# Nanobody substitutions against a FeoA-like domain

The target is a ferrous iron transporter FeoA-like domain-containing protein from the Terrabacteria group.

Target sequence: MMRLEEPVDLLDGQPGTSYVIERIVTSDTAMDSFLLRLGAYPGERITLVSKKRRACIVVVKNPRYSLGANLARAVFVRPCRWLAEPGFP

Starting nanobody, numbered sequentially along the chain: QVQLVESGGGLVQAGDSLTLSCAASGRTSSLKTMGWFRQHPGKEREFVASIIRLVGITYYADSVKGRFTISRDDVKNMVYLQMNSLKPEDTAVYYCAAVPALVRGLRPEEYAYWGQGTQVTVSS

Computed backbone of the complex, before any changes:
Amino acid sequence: MMRLEEPVDLLDGQPGTSYVIERIVTSDTAMDSFLLRLGAYPGERITLVSKKRRACIVVVKNPRYSLGANLARAVFVRPCRWLAEPGFP
Amino acid sequence: QVQLVESGGGLVQAGDSLTLSCAASGRTSSLKTMGWFRQHPGKEREFVASIIRLVGITYYADSVKGRFTISRDDVKNMVYLQMNSLKPEDTAVYYCAAVPALVRGLRPEEYAYWGQGTQVTVSS
């Protein structure tokens, strides 16, 4: 029974929102390796900072990263329980 | 097509150790997350441990943390569950499971392939 909390891919996320990574689905081991080396594991927090035309800026752990659309669509996320409404600096 | 076969179950006494093995065969290169579940009589399968094969990141149920260790041998296509300090409540049929996705693997519905199970019985 899925509700309003179904996972979305990261590219469809809302800027300024912190998410938990639910699953990563790629057909490319290189993409898997890239995301895992950033520390973007299932269960980890990822914050969507902003979106650009074909990429999004995220924070995983501390660093900011630019994820291209193909990578961002492979990362399925759920909102964190506590709200974060950051204004962009 | 993937087949999973568990082995290593048996009867042991409380406090003993036991290692379960899961042999994967078939199109195993696509498998990304593997895990162990257990089922007590009359109950649903419950999560025990899982591992993401590429990097060896592991997840554990609270009831087994510190006592059980999941590991893998990708060359042999094996996944292991080392069970230490066994308790009577660990008595169950243990199942190996696998899926071609990166997940924590905490829920049975996340897995595509299942073994037939191996019985572990821990007497007091």

Every structure and outcome here is computed, and none rests on a binding measurement.

## 1. Ile52→Asn + Val103→Ile

What do these substitutions in the nanobody's CDR2 and CDR3 do to the starting design?

The variant is far less likely to bind, by the model. Originally, Ile52 rests against the target's Pro42 and Val103 against its Arg23, but the variant cannot be placed reliably. Either lost hydrophobic contact or added bulk could be responsible. The starting design is kept.

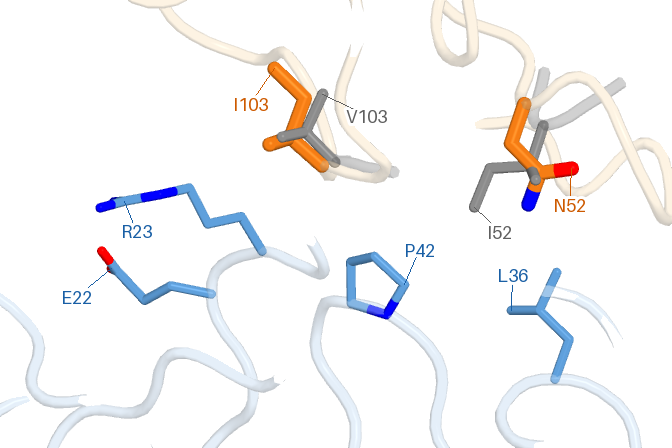
Ile52→Asn + Val103→Ile near target Glu22, Arg23, Leu36 and Pro42, with old side chains gray, new ones orange and target residues blue. The close-ups each come from a single predicted structure, whose polar contacts are dashed; a bond that most other predictions lack is treated as absent in the text.

## 2. Leu106→Met

Does it matter whether this CDR3 position holds leucine or methionine?

Predicted affinity is essentially unchanged. Neither side chain makes lasting contact with the target, which probably explains why one hydrophobic residue can stand in for the other. Leu106 stays.

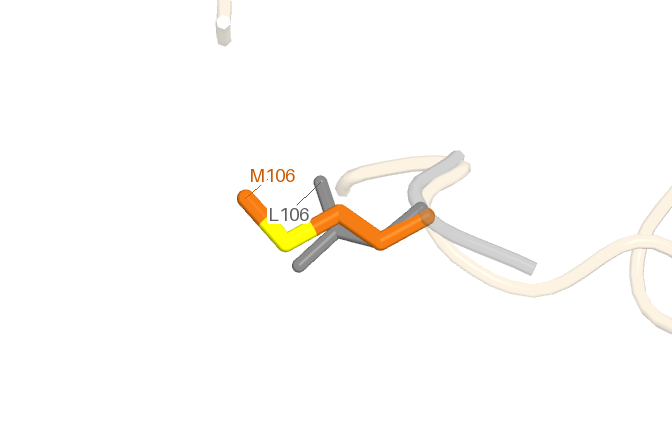
Leu106→Met, with no target residue near enough to draw.

## 3. Ile52→Asn + Tyr59→Trp

How does CDR2 respond to a polar residue at 52 and a larger ring at 59?

The result is a poorer predicted binder. Both original residues engage the target's Pro42, Ile52 through nonpolar contact and Tyr59 through a hydrogen bond to its backbone. Asn52 loses touch, while Trp59, lacking tyrosine's hydroxyl, only grazes the proline. A looser hold on this loop is the likely cost, and neither substitution is kept.

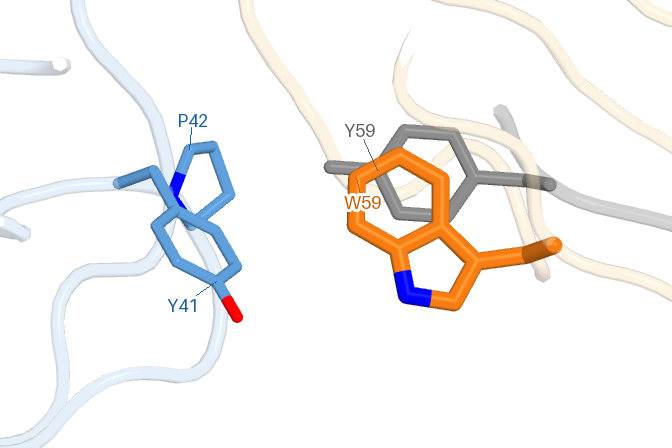
Tyr59→Trp beside target Tyr41 and Pro42.

## 4. Ile57→Ser

What happens when this CDR2 side chain becomes small and polar?

Predicted affinity rises. Ile57 lies against the target's Tyr41, whereas serine only brushes it and the binder's Val55 takes up contact with the ring. The binder's Glu110 also ceases to sit close to the like-charged target Glu22. Less bulk may let the nanobody settle more comfortably. This variant becomes the best design so far.

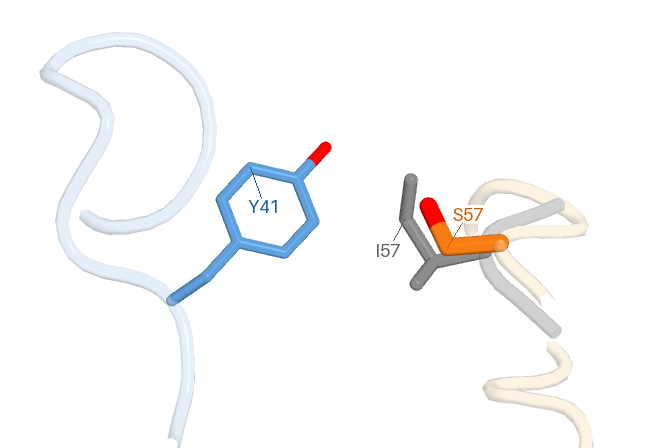
Ile57→Ser beside target Tyr41.

## 5. Val55→Phe + Arg104→Pro

What follows from an aromatic ring in CDR2 and a proline in CDR3?

This pair is expected to reduce affinity sharply. Val55 had fitted against the target's Leu36 and Tyr41, and Arg104 along its Pro42 and Gly43. No dependable arrangement of the complex now emerges. Phenylalanine may be too large, or proline may distort CDR3. Both are discarded.

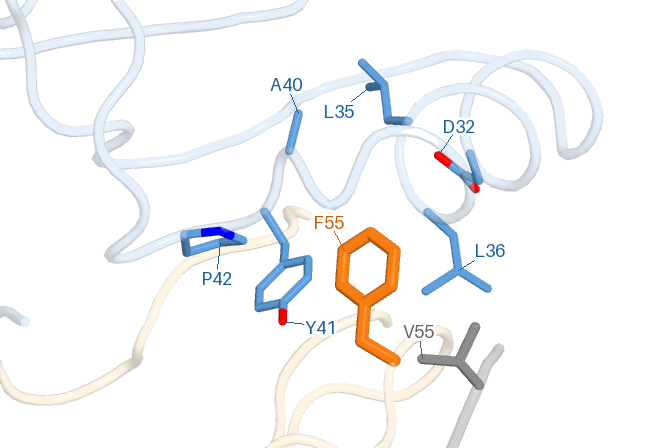
Val55→Phe among target residues including Leu36, Tyr41 and Pro42.

## 6. Leu54→Ala + Ser57→Phe

What comes of shifting bulk from one CDR2 position to another?

The variant is expected to be a weaker binder than the best design so far. Leu54 covers Thr29, Asp32 and Ser33 on the target's helix, while alanine just reaches its Leu36. Phe57 does meet target Tyr41, but the binder's Glu110 again approaches target Glu22. Lost helix coverage and renewed bulk at 57 are both plausible costs, so Leu54 and Ser57 remain.

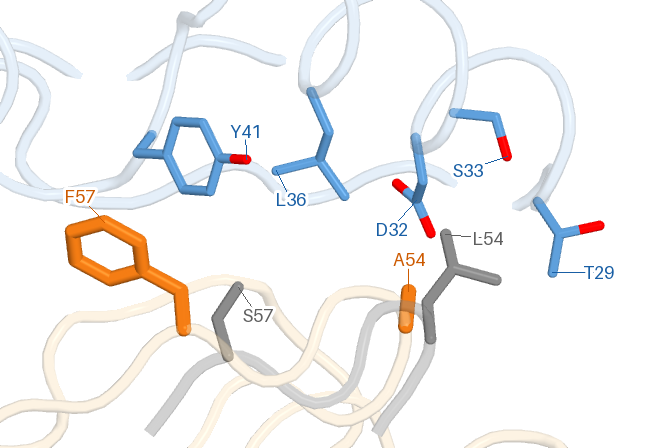
Leu54→Ala + Ser57→Phe with target Thr29, Asp32, Ser33, Leu36 and Tyr41.

## 7. Leu102→Phe + Arg104→Gln

How does CDR3 fare with a ring at 102 and a neutral residue at 104?

Predicted affinity falls steeply. Leu102 normally makes a backbone-to-backbone hydrogen bond with the target's strand residue Ile24, and nestles among target Ile24, Asp32 and Leu36. The variant has no trustworthy binding position. A rigid ring may not fit there, although glutamine could also give up Arg104's contact with target Pro42 and Gly43. The pair is dropped.

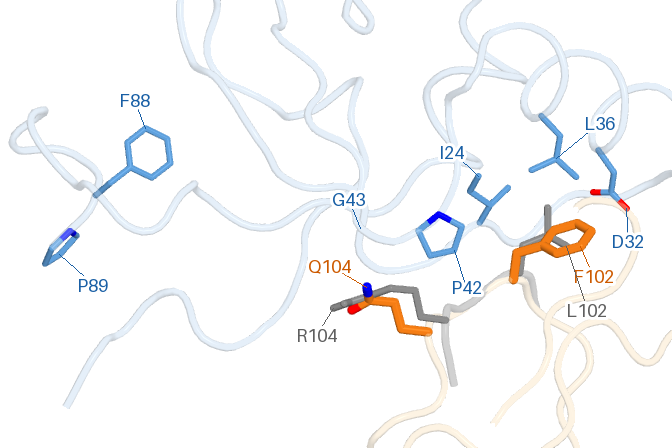
Leu102→Phe + Arg104→Gln with target residues including Ile24, Asp32, Leu36, Pro42 and Gly43.

## 8. Leu102→Met + Arg107→Lys

What is the effect of two chemically conservative substitutions in CDR3?

Together they give a much poorer predicted binder. Met102 preserves leucine's hydrogen bond and contacts, even adding target Pro42. Lys107 makes no stable contact, whereas arginine sat near the target's like-charged Arg78, and the binder's Val55 leaves target Tyr41. These shifts do not readily explain so large a loss. Neither substitution is retained.

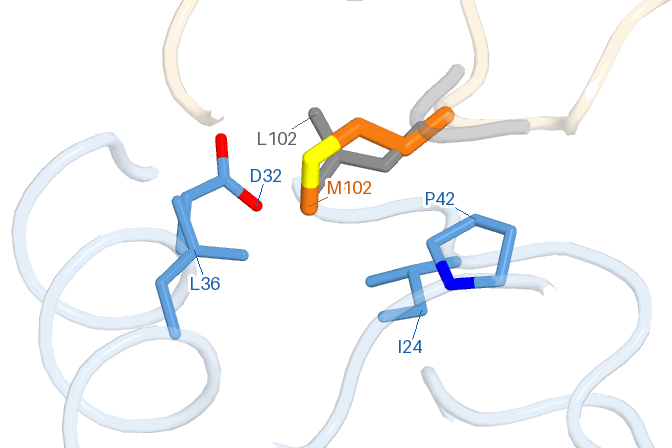
Leu102→Met among target Ile24, Asp32, Leu36 and Pro42.

## 9. Glu110→Leu + Ala112→Asp

What happens when CDR3 loses an acidic residue at 110 and gains one at 112?

The pair is expected to enhance affinity. Glu110 only skims the target's Glu22, but leucine settles against it without bringing a negative charge. Asp112, like the alanine, stays clear of the target. The binder's Leu106 and Arg107 also gain contact with target Gly87, and Arg107 with Phe88. Relief of repulsion is a reasonable explanation, though the substitutions are not tested separately. Both join Ser57 in the best design so far.

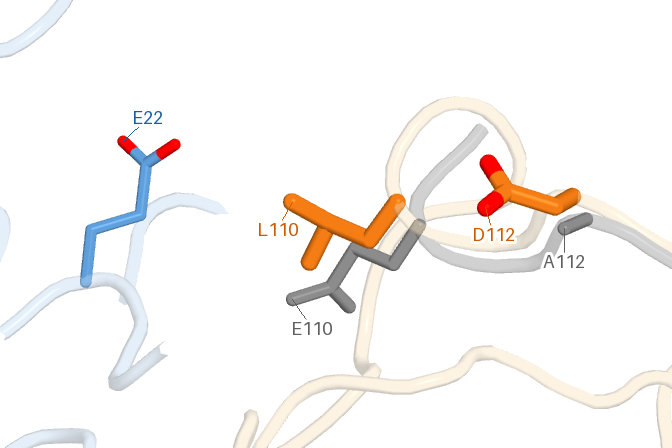
Glu110→Leu + Ala112→Asp, shown with target Glu22.

## 10. Leu102→Lys

How does a positive charge at this CDR3 position affect the design?

By the model, binding becomes far less likely. Leu102 now sits among the target's Ile24, Asp32, Leu36 and Pro42, and with lysine no convincing complex forms. Although Asp32 offers an opposite charge, the surroundings are mostly nonpolar, and burying an amine there is probably costly. Leucine stays.

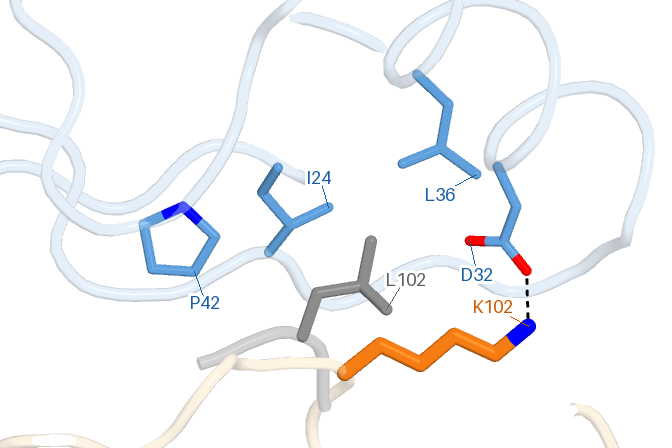
Leu102→Lys among target Ile24, Asp32, Leu36 and Pro42.

## 11. Leu102→Pro

What does proline do in the same place?

It is expected to make a much weaker binder, with no well-defined position on the target. Proline has no backbone NH and restricts the loop's shape, so it could disrupt the pairing with target Ile24. It also lacks leucine's reach toward target Leu36. The substitution is set aside.

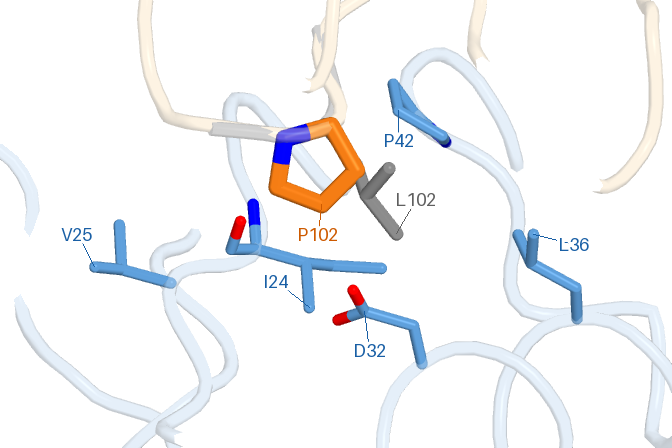
Leu102→Pro, overlaid on the earlier design's pose, near target Ile24, Asp32, Leu36 and Pro42.

## 12. Pro100→Trp + Leu102→Ile

How does CDR3 handle tryptophan at 100 alongside an isomer of leucine at 102?

Predicted affinity drops greatly. Ile102 keeps the hydrogen bond and the same neighbors, while Trp100 loses proline's faint contact with target Val25. The binder's Arg104 parts from target Gly43, and Arg107 no longer lies against target Gly87. Either tryptophan's bulk or isoleucine's branching near the backbone may reshape the loop. Neither is carried forward.

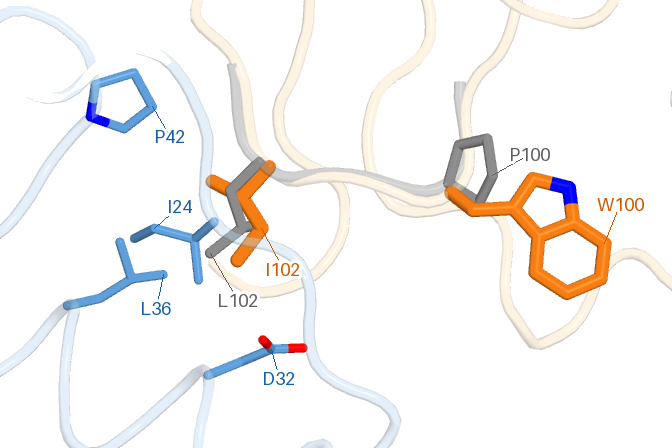
Pro100→Trp + Leu102→Ile with target Ile24, Asp32, Leu36 and Pro42.

## 13. Arg107→His

What changes when histidine replaces this CDR3 arginine?

The design is less likely to bind, by the model. Despite the nearby positive charge of target Arg78, Arg107 forms a salt bridge with target Glu22, hydrogen-bonds to the Gly87 backbone and lies along Gly87 and Phe88. Histidine sustains none of this, presumably because it is shorter and mostly uncharged. Arg107 remains.

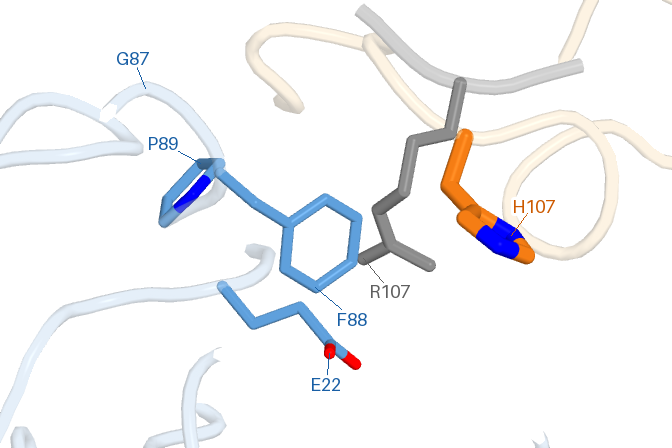
Arg107→His with target Glu22, Gly87, Phe88 and Pro89.

## 14. Lys32→Asn + Leu102→Tyr

What results from a neutral amide in CDR1 and a polar ring in CDR3?

This is a far poorer predicted binder. The nanobody's Lys32 ordinarily forms a salt bridge with the target's Asp32 and hydrogen-bonds to the backbone and side chain of its Thr26. The variant's placement is uncertain. Asparagine lacks lysine's charge and length, and tyrosine may crowd the space leucine fills, so either could be at fault. Both are rejected.

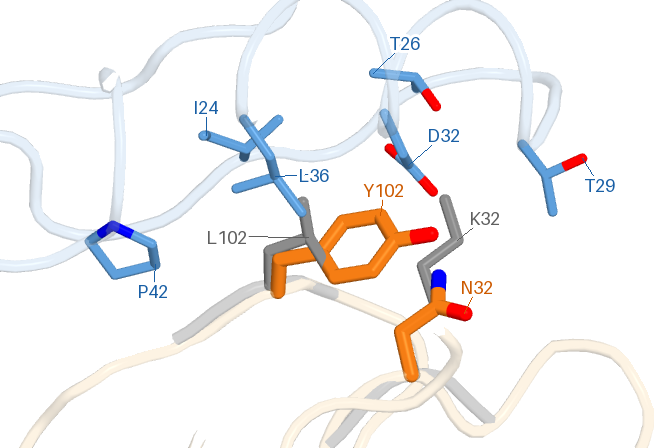
Lys32→Asn + Leu102→Tyr, overlaid on the earlier design's pose, with target residues including Ile24, Thr26, Asp32 and Leu36.

## 15. Leu102→Gln + Arg104→Gln

How do glutamines fare at these two CDR3 positions?

They are expected to reduce affinity severely. Arg104 by now runs along the target's Pro42, Gly43 and Pro89 and hydrogen-bonds to the Pro89 backbone. The variant finds no reliable seat on the target. Gln104 may be too short for those interactions, while Gln102 would put a polar amide beside target Ile24 and Leu36. The best design so far is unchanged.

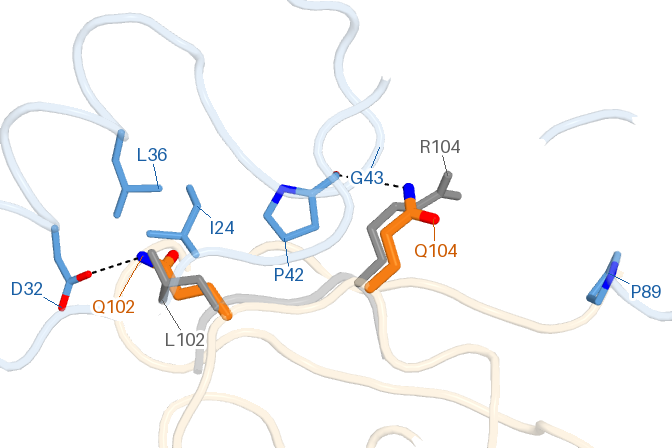
Leu102→Gln + Arg104→Gln with target residues including Ile24, Leu36, Pro42, Gly43 and Pro89.

## 16. Ile52→Tyr

What does a large aromatic side chain do at this CDR2 position?

Predicted affinity falls a long way. Tyrosine keeps isoleucine's contact with target Pro42 and adds Tyr41, but the binder's Arg107 comes away from target Phe88. The contacts alone hardly account for the size of the drop, though the ring may nudge the nanobody out of its preferred fit. Ile52 is retained.

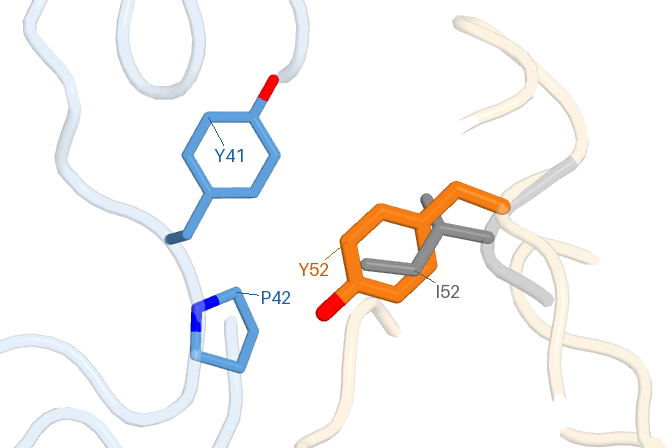
Ile52→Tyr beside target Tyr41 and Pro42.

## 17. Ser30→Ile + Pro100→Lys

What is the effect of a hydrophobic residue in CDR1 and a lysine in CDR3?

The variant is expected to be a stronger binder. Position 30 has no persistent target contact either way, and Lys100 only grazes target Val25, as proline does. The binder's Arg104 even stops lying against target Pro89. The contacts leave the gain unexplained, although altered loop shape or flexibility could contribute. Both substitutions enter the best design so far.

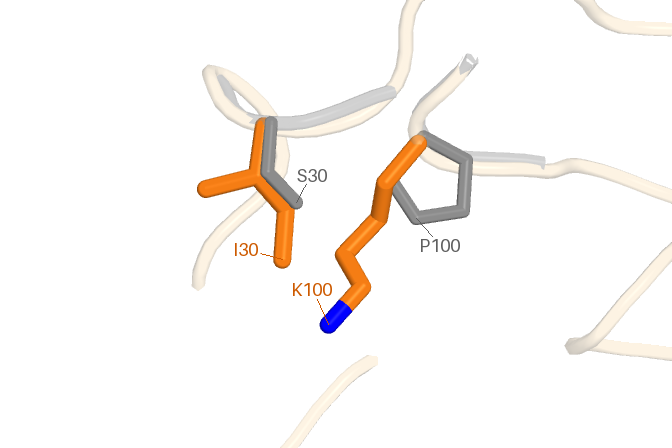
Ser30→Ile + Pro100→Lys, with no target residue near enough to draw.

## 18. Leu54→Met + Leu102→Ile

What happens when leucines in CDR2 and CDR3 give way to other hydrophobic residues?

Binding is much less likely, by the model. Met54 extends leucine's coverage of target Asp32 and Ser33 to Thr29 and Leu36. Ile102 keeps the backbone bond to target Ile24 and gains Pro42, but no longer nestles against Ile24. The binder's Arg104 engages target Pro89 again, while Arg107 leaves target Arg78 and loses its salt bridge to Glu22 and hydrogen bond to Gly87. Those lost bonds may outweigh the added contact. Both leucines stay.

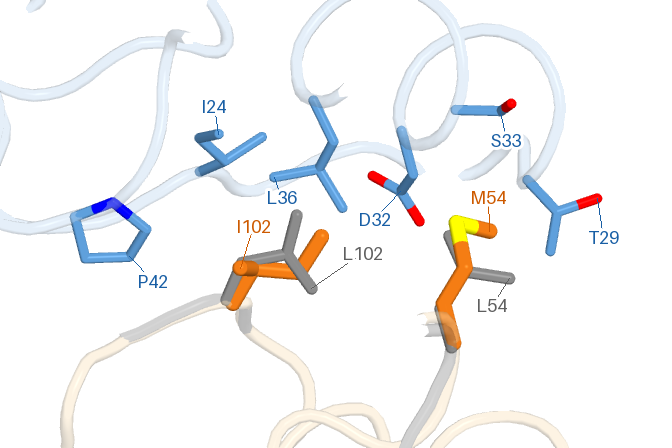
Leu54→Met + Leu102→Ile with target Ile24, Thr29, Asp32, Ser33, Leu36 and Pro42.

## What the predictions favor

The best design overall is variant 17, carrying Ser30→Ile + Ile57→Ser + Pro100→Lys + Glu110→Leu + Ala112→Asp. It is a far better predicted binder than the starting nanobody, and its interface is modelled with confidence.

Final sequence: QVQLVESGGGLVQAGDSLTLSCAASGRTSILKTMGWFRQHPGKEREFVASIIRLVGSTYYADSVKGRFTISRDDVKNMVYLQMNSLKPEDTAVYYCAAVKALVRGLRPELYDYWGQGTQVTVSS

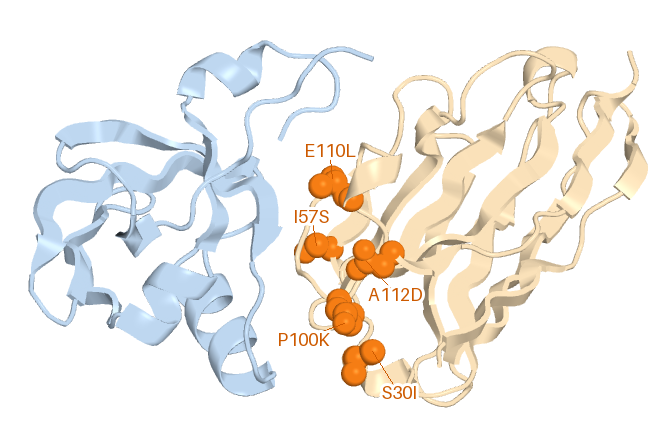
The whole final complex, with the target pale blue, the binder pale orange and side chains that differ from the start as orange spheres.

The predictions favor leucine at binder position 102, paired through its backbone with target Ile24 and tucked against the helix at Asp32 and Leu36. Every variant that replaces it fares far worse, although only lysine and proline are tested alone. Around it, the binder's Ala101 and Val103 meet target Arg23, Arg104 lies along Pro42 and Gly43, and Leu106 touches Gly87.

Long, positive side chains suit the target's acidic residues: binder Arg107 reaches Glu22 and the Gly87 backbone, and binder Lys32 reaches Asp32 and Thr26. In CDR2, moderately sized aliphatic residues are favored, with Ile52 on target Pro42, Leu54 on Asp32 and Ser33, and Val55 on Leu36. The evidence for positions 32, 54, 55, 103 and 104 comes only from paired substitutions.

The predicted gains come from the margins of the interface, including a small residue at binder position 57 and, as part of a pair, an uncharged one at 110. The predictions argue against charge or proline at 102, a bulky ring at 52, histidine at 107 and, more tentatively, an acidic side chain facing target Glu22.